Engineer: Which surface does this minibinder cover? The target is an IS200/IS605 family transposase from the DPANN group.

Target sequence: MANELRSSGHTVGETNLHLQFTPAYRRDIFVEPLARELTVAYIVQRAQEMRVNIAAIECGPDHVHLFVTDWKNWSIPILAGQLKAYSSRMMRKSHKELFVDKLYGKKFWSSGYFHRTVGAVTAATVKKYVAEGQKKHWVEFEQKKQKTLLNYSS

Starting binder: MTEKEKREILLEALEEAVKNNDFDTLIKIIEVVYKNKKLKKVISRLGNVMVLANAVFNKEITIEEFKELVNELFDKYEKIRKEIEKEKK

In silico complex, binder last:
Amino acid sequence: MANELRSSGHTVGETNLHLQFTPAYRRDIFVEPLARELTVAYIVQRAQEMRVNIAAIECGPDHVHLFVTDWKNWSIPILAGQLKAYSSRMMRKSHKELFVDKLYGKKFWSSGYFHRTVGAVTAATVKKYVAEGQKKHWVEFEQKKQKTLLNYSS
Amino acid sequence: MTEKEKREILLEALEEAVKNNDFDTLIKIIEVVYKNKKLKKVISRLGNVMVLANAVFNKEITIEEFKELVNELFDKYEKIRKEIEKEKK
């Protein structure tokens, strides 16, 4: 049943897409959990409106990785642009207080984006890496932050 | 109220919003959870729950599968959270 649901709207030979977005000036705005979770939610909301599937999404402190499928009705620049523009607009319109200390002015994201297309076998590996690999980055970030606070260097 | 009971109530709210195709309510739930110190300790990474909600909207999984996967996701992140707290020492 699940296989038939995936095949009913299928694209043969589907290419999977790995995207990365970075906040303006590479500021670590996602250390604030509400900013992180809302940004992810708006990206997913826009992807749903575009009928694009987010198979995995994960944030580090200063970047977001996403793994996208069913995206071939869009060019990569338009897809990335739409996801960035919507999330930026919603965060700046309704949640600016969560990041105003680190970002001011009109920008939420840096210009551009990273992208890489991957094969189906590689897609499974990338999906696992995105979903699980970010744990190391957060552990390292938290350890560095705690050492600074404990040393009272503030 | 126990952490299991808080988690169950949250799951019911998420399920209701997903059944109604109501992403705006899902976003409001995220706001409520993360502004409440007690709730945000119980539930982490609600943004990833949105990925599962999107899968329901795309008819890739059922609402029953959503509930199961959300619980598995919450269990997974609870383990990661405990590992991070252990590393802080």

Analyst: It covers a helical stretch from target Pro33 to Gln48, neighboring strands, and part of a later helix around Lys135, mainly using its own helices 2, 4 and 5. Every structure and outcome here is predicted, and none is measured.

Engineer: What happens with F23Y and L46V in the binder?

Analyst: The pair is expected to hurt. In helix 2, Tyr23 lies against target Val44, Gln45 and Gln48, as phenylalanine does, and Val46 in helix 4 keeps the backbone hydrogen bond to target Glu37. Binder Glu83 loses its salt bridge to target Lys135. The added hydroxyl or valine's poor helix preference could be costly, but neither mutation is isolated.

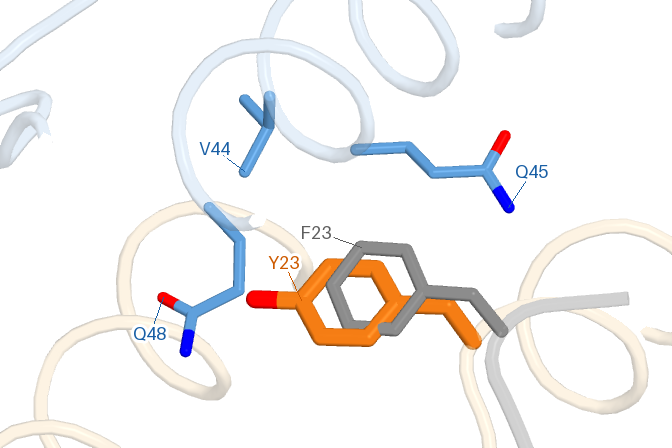
F23Y beside target Val44, Gln45 and Gln48, with the old side chain gray, the new one orange and target residues blue. Dashes in these pictures mark polar contacts in a single prediction; the description keeps to bonds found in a majority of the models.

Engineer: How about E31D with E83A?

Analyst: That is computed to be unfavorable. Binder Glu31 rests on target Leu38 and His95 and hydrogen-bonds to the histidine, whereas aspartate, one carbon shorter, only grazes them. In helix 5, Ala83 cannot form the salt bridge to target Lys135. The starting binder remains the parent sequence.

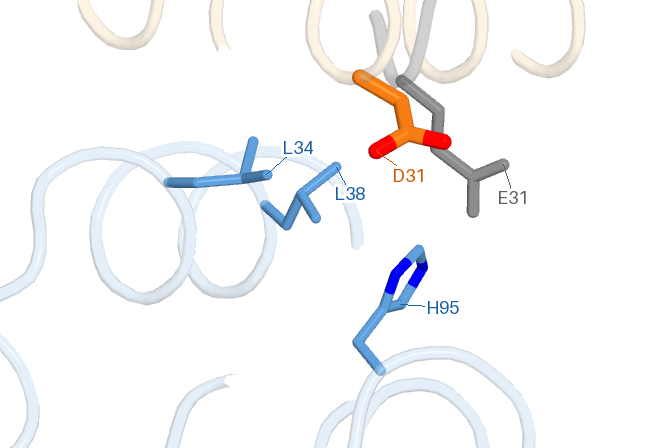
E31D with target Leu34, Leu38 and His95.

Engineer: And N48S with E87R?

Analyst: Predicted affinity is about level, so neither is kept. Binder position 48 only brushes the target with either side chain. Arg87 gives up the glutamate's contact with target Val139 and its hydrogen bond to Gln143, and the Glu83 salt bridge goes too. Those helix 5 contacts appear dispensable.

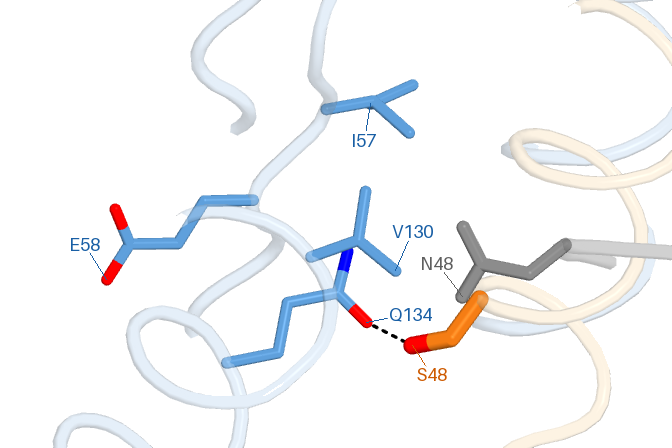
N48S near target Ile57, Glu58, Val130 and Gln134.

Engineer: What do K35A and K59M do?

Analyst: They are expected to make little difference, and the parent sequence stands. Alanine loses binder Lys35's contact with target Leu34, while loop position 59 has no lasting contact either way. The Glu83 salt bridge again disappears without apparent cost.

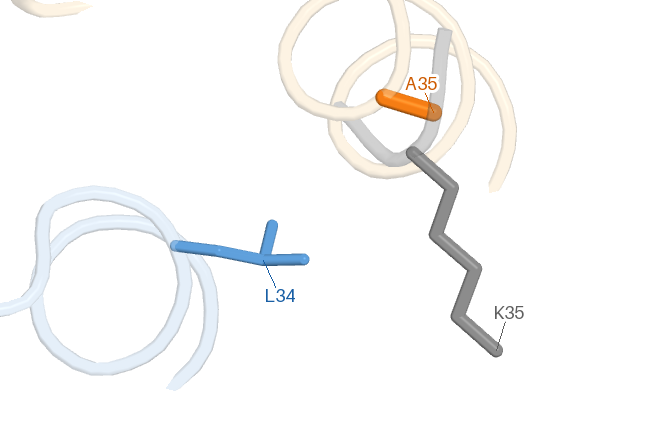
K35A beside target Leu34.

Engineer: What about L46Y with V51E?

Analyst: Predicted affinity falls sharply. The binder adopts a different pose, with Tyr46 against target Trp138 and its backbone bond to Glu37 gone. Binder Val51 sits on target Ile54, but Glu51 lies against Ile57 and Glu58. A carboxylate may be unwelcome on a hydrophobic strand and beside another acid, though the bulky tyrosine could contribute.

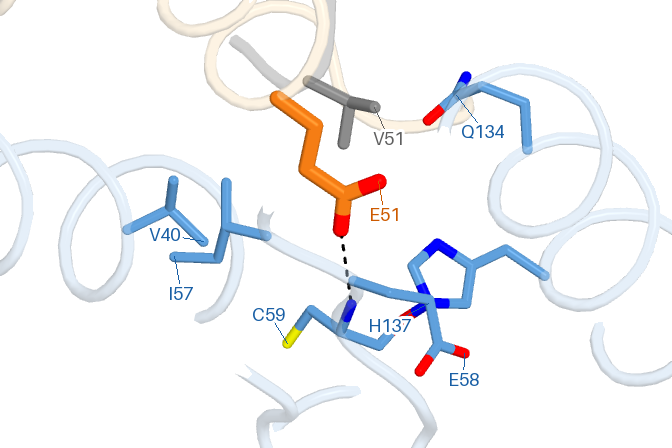
V51E, with the old binder laid onto the new pose, near target Val40, Ile57, Glu58 and Cys59.

Engineer: How does the design with F57Q and K76H fare?

Analyst: It is computed to be roughly neutral and is not adopted. Binder Gln57 leans on target Gln48 as phenylalanine does, so a ring seems optional there. His76 loses only lysine's glancing contact with target Ala131. Binder Ile27 and Asn58 pick up contacts with target Gln45 and Asn53, respectively, without evident benefit.

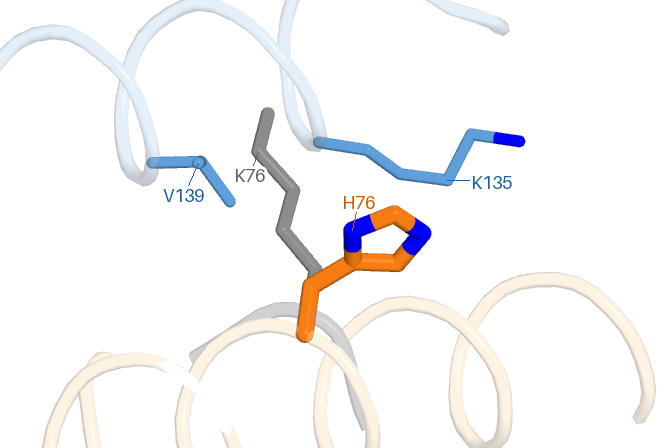
K76H, with the old binder laid onto the new pose, near target Lys135 and Val139.

Engineer: What if E31D comes with L46F?

Analyst: Predicted affinity hardly moves, leaving the parent sequence in place. Binder Asp31 again lacks the hydrogen bond to target His95, while Phe46 preserves the backbone bond to Glu37. Binder Ser44 gains contacts with target Arg36 and Trp138, and binder Lys88 pairs with target Glu142. Either these compensate, or the His95 bond matters little.

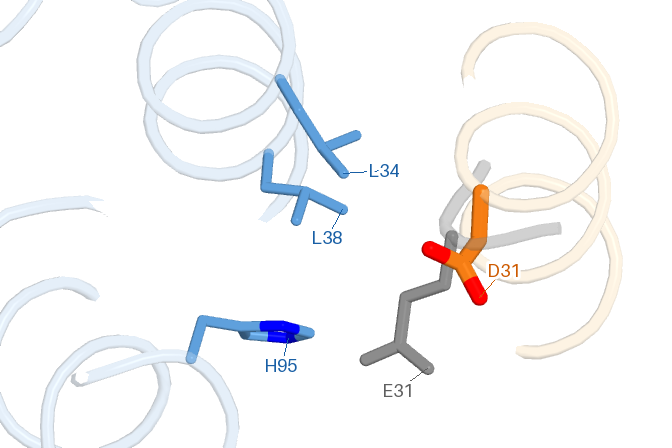
E31D alongside target Leu34, Leu38 and His95.

Engineer: What comes of M50N and F57Y?

Analyst: They are expected to reduce affinity greatly. Binder Met50 in helix 4 covers target Ala41 and Val44. Asparagine keeps Ala41 but leaves Val44 and hydrogen-bonds to Glu37. The pose shifts, and contacts with target Leu34 and Lys135 are lost. Tyr57 still meets target Gln48, so I suspect the new polar bonds poorly replace methionine's hydrophobic cover.

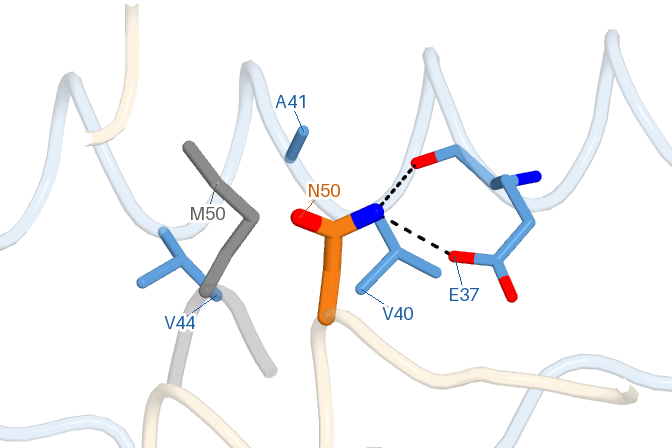
M50N with target Glu37, Val40, Ala41 and Val44.

Engineer: And valines at both binder lysines, K35V and K59V?

Analyst: That design is computed to be strongly unfavorable. Val35 loses target Leu34, and Val59 makes no stable contact. The alanine and methionine pair does the same harmlessly, so contacts do not explain this. Valine's branching might strain the binder's own backbone.

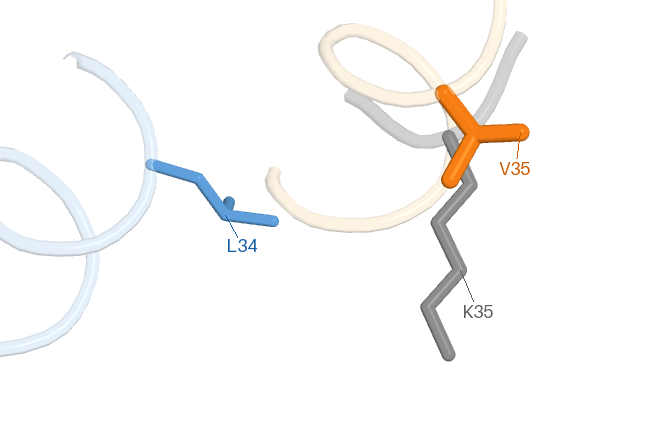
K35V next to target Leu34.

Engineer: What is the outcome for L46M with E60Q?

Analyst: Predicted affinity rises, and this design becomes the parent sequence. Binder loop residue Glu60 sits near target Asp70, so neutral glutamine plausibly relieves repulsion. Met46 retains the backbone bond to target Glu37. Binder Ser44 and Asn58 gain hydrogen bonds to target Arg36 and Asn53, respectively, while binder Ile80 and Glu83 release target Lys135. Either mutation, or both, could be responsible.

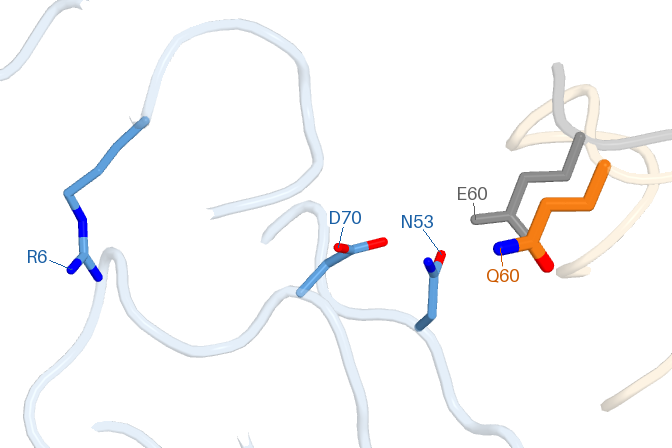
E60Q near target Arg6, Asn53 and Asp70.

Engineer: From that parent sequence, what do S44K and N54W do?

Analyst: They are expected to hurt badly. Binder Lys44 keeps serine's backbone bond to target Arg36, but brings a positive charge near it. In helix 4, Asn54 touches target Val44, whereas tryptophan lies on Gln48. Binder Val51 loses target Ile57 and binder Asn58 loses target Asn53, although the Glu83 salt bridge returns. The large ring may crowd this spot.

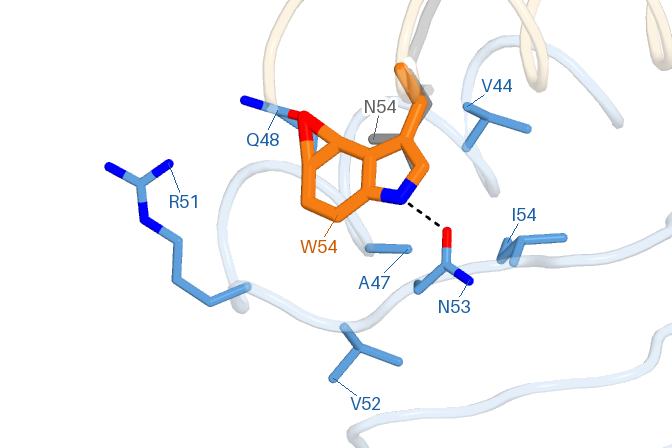
N54W among target Val44, Ala47, Gln48, Val52, Asn53 and Ile54.

Engineer: How about K35W and N58L?

Analyst: The predicted effect is negligible, so neither carries forward. Binder Trp35 skims target Leu34, much as lysine now does. Leu58 trades a hydrogen bond to target Asn53 for nonpolar contact with Arg51 and Asn53. The pose shifts: binder Phe23 and Asn54 leave target Val44, and Asn54 reaches Gln48 and the Val52 backbone. Gains and losses may cancel.

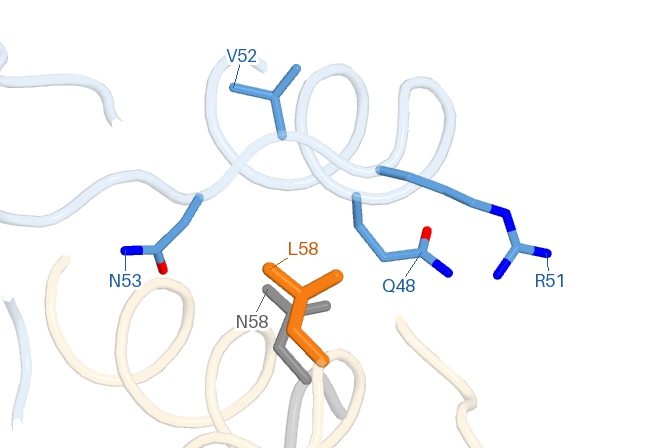
N58L with target Gln48, Arg51, Val52 and Asn53.

Engineer: What follows from F23H with I30M?

Analyst: Predicted affinity drops steeply. Binder His23 hydrogen-bonds to target Gln48 but gives up phenylalanine's contacts with Val44 and Gln45. Met30 keeps isoleucine's contacts with target Glu37 and Leu38 and adds Ala41. Reduced cover from the smaller, polar ring is the likelier cause, though methionine's flexibility could also cost something.

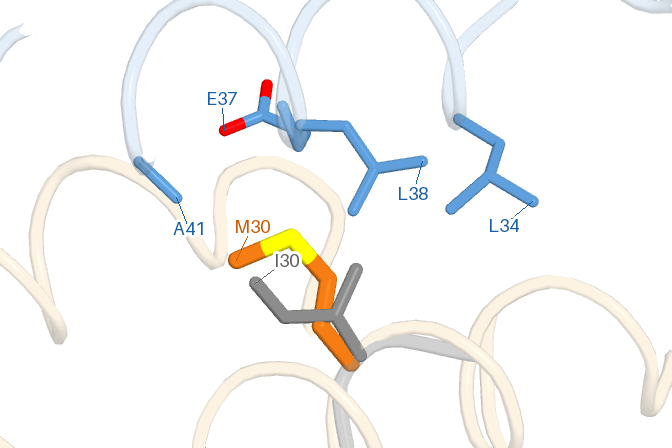
I30M, with the old binder laid onto the new pose, near target Leu34, Glu37, Leu38 and Ala41.

Engineer: And Y34A with E87Q?

Analyst: The computed result is highly unfavorable. Binder Tyr34 in helix 2 spreads across target Pro33, Leu34 and Glu37, while alanine reaches only Leu34. Binder position 87 has no persistent contact before or after, which points to the missing ring as the probable cause.

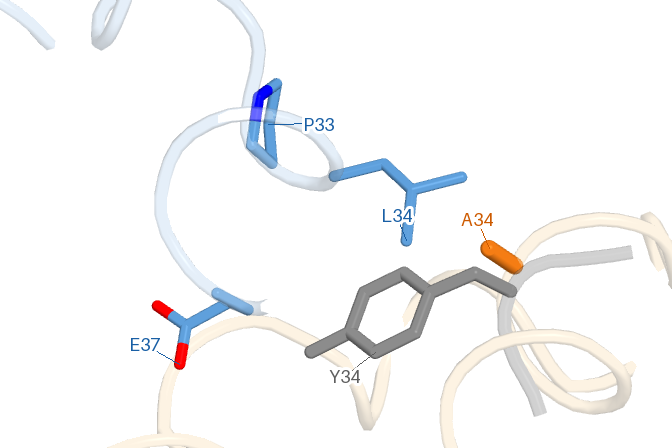
Y34A against target Pro33, Leu34 and Glu37.

Engineer: What about R45N and M50A?

Analyst: These are expected to reduce affinity. Binder loop residue Arg45 forms a salt bridge with target Glu58, despite lying near Arg36. Asparagine removes both the attraction and the repulsion, and binder Ser44 loses its backbone bond. Ala50 still touches target Ala41 and Val44, but with less hydrophobic surface to offer. New contacts from binder Asn21 and Ile80 apparently fail to compensate.

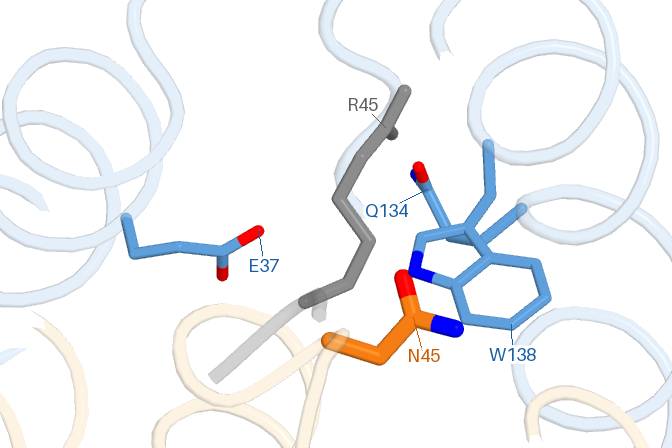
R45N, with the old binder laid onto the new pose, near target Glu37, Gln134 and Trp138.

Engineer: How do N54Q and I84E fare?

Analyst: They are expected to enhance affinity, and both are kept. Binder Asn54 touches target Val44. Glutamine, one carbon longer, adds contacts with Gln48 and Asn53, and hydrogen-bonds to Gln48 and the backbone of Val52 and Ile54. Binder position 84 makes no sustained contact with either side chain, so this network is the likely source of the gain, though it is not isolated.

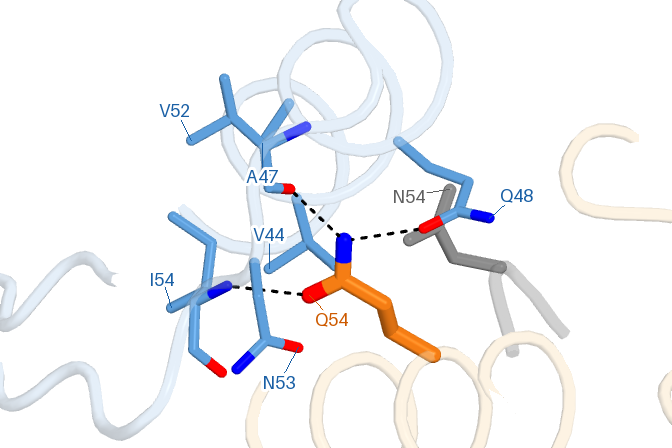
N54Q among target Val44, Ala47, Gln48, Val52, Asn53 and Ile54.

Engineer: Which design is best overall?

Analyst: That one, combining L46M, E60Q, N54Q and I84E. It is predicted to bind far better than the start, with a confidently modelled interface.

Final sequence: MTEKEKREILLEALEEAVKNNDFDTLIKIIEVVYKNKKLKKVISRMGNVMVLAQAVFNKQITIEEFKELVNELFDKYEKIRKEEEKEKK

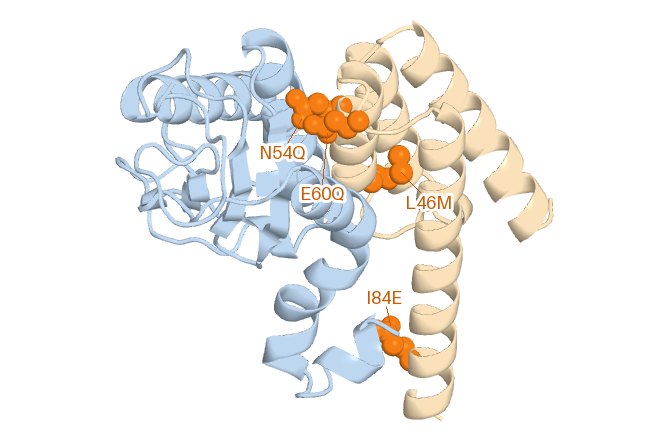
The whole final complex, with the target pale blue, the binder pale orange and side chains that differ from the start as orange spheres.

Engineer: What does this target want from a binder?

Analyst: With the caution that mutations come in pairs, the predictions favor hydrophobic cover along the target helix. That means binder Phe23 and Met50 over Val44, Ile27 on Tyr42, Ile30 on Leu38, and the Tyr34 ring across Pro33, Leu34 and Glu37.

They also favor polar anchors. The backbone of binder residues 44, 46 and 47 bonds to target Arg36 and Glu37, and binder Arg45 pairs with a target glutamate, Glu37 in the final model. Glutamine at binder position 54 reaches the target's strand backbone, and a neutral residue at 60 suits the neighborhood of target Asp70. The starting helix 5 contacts seem expendable.

The predictions argue against more polar residues at binder positions 23 and 50, a small one at 34, an acid at 51, tryptophan at 54, and paired valines at 35 and 59.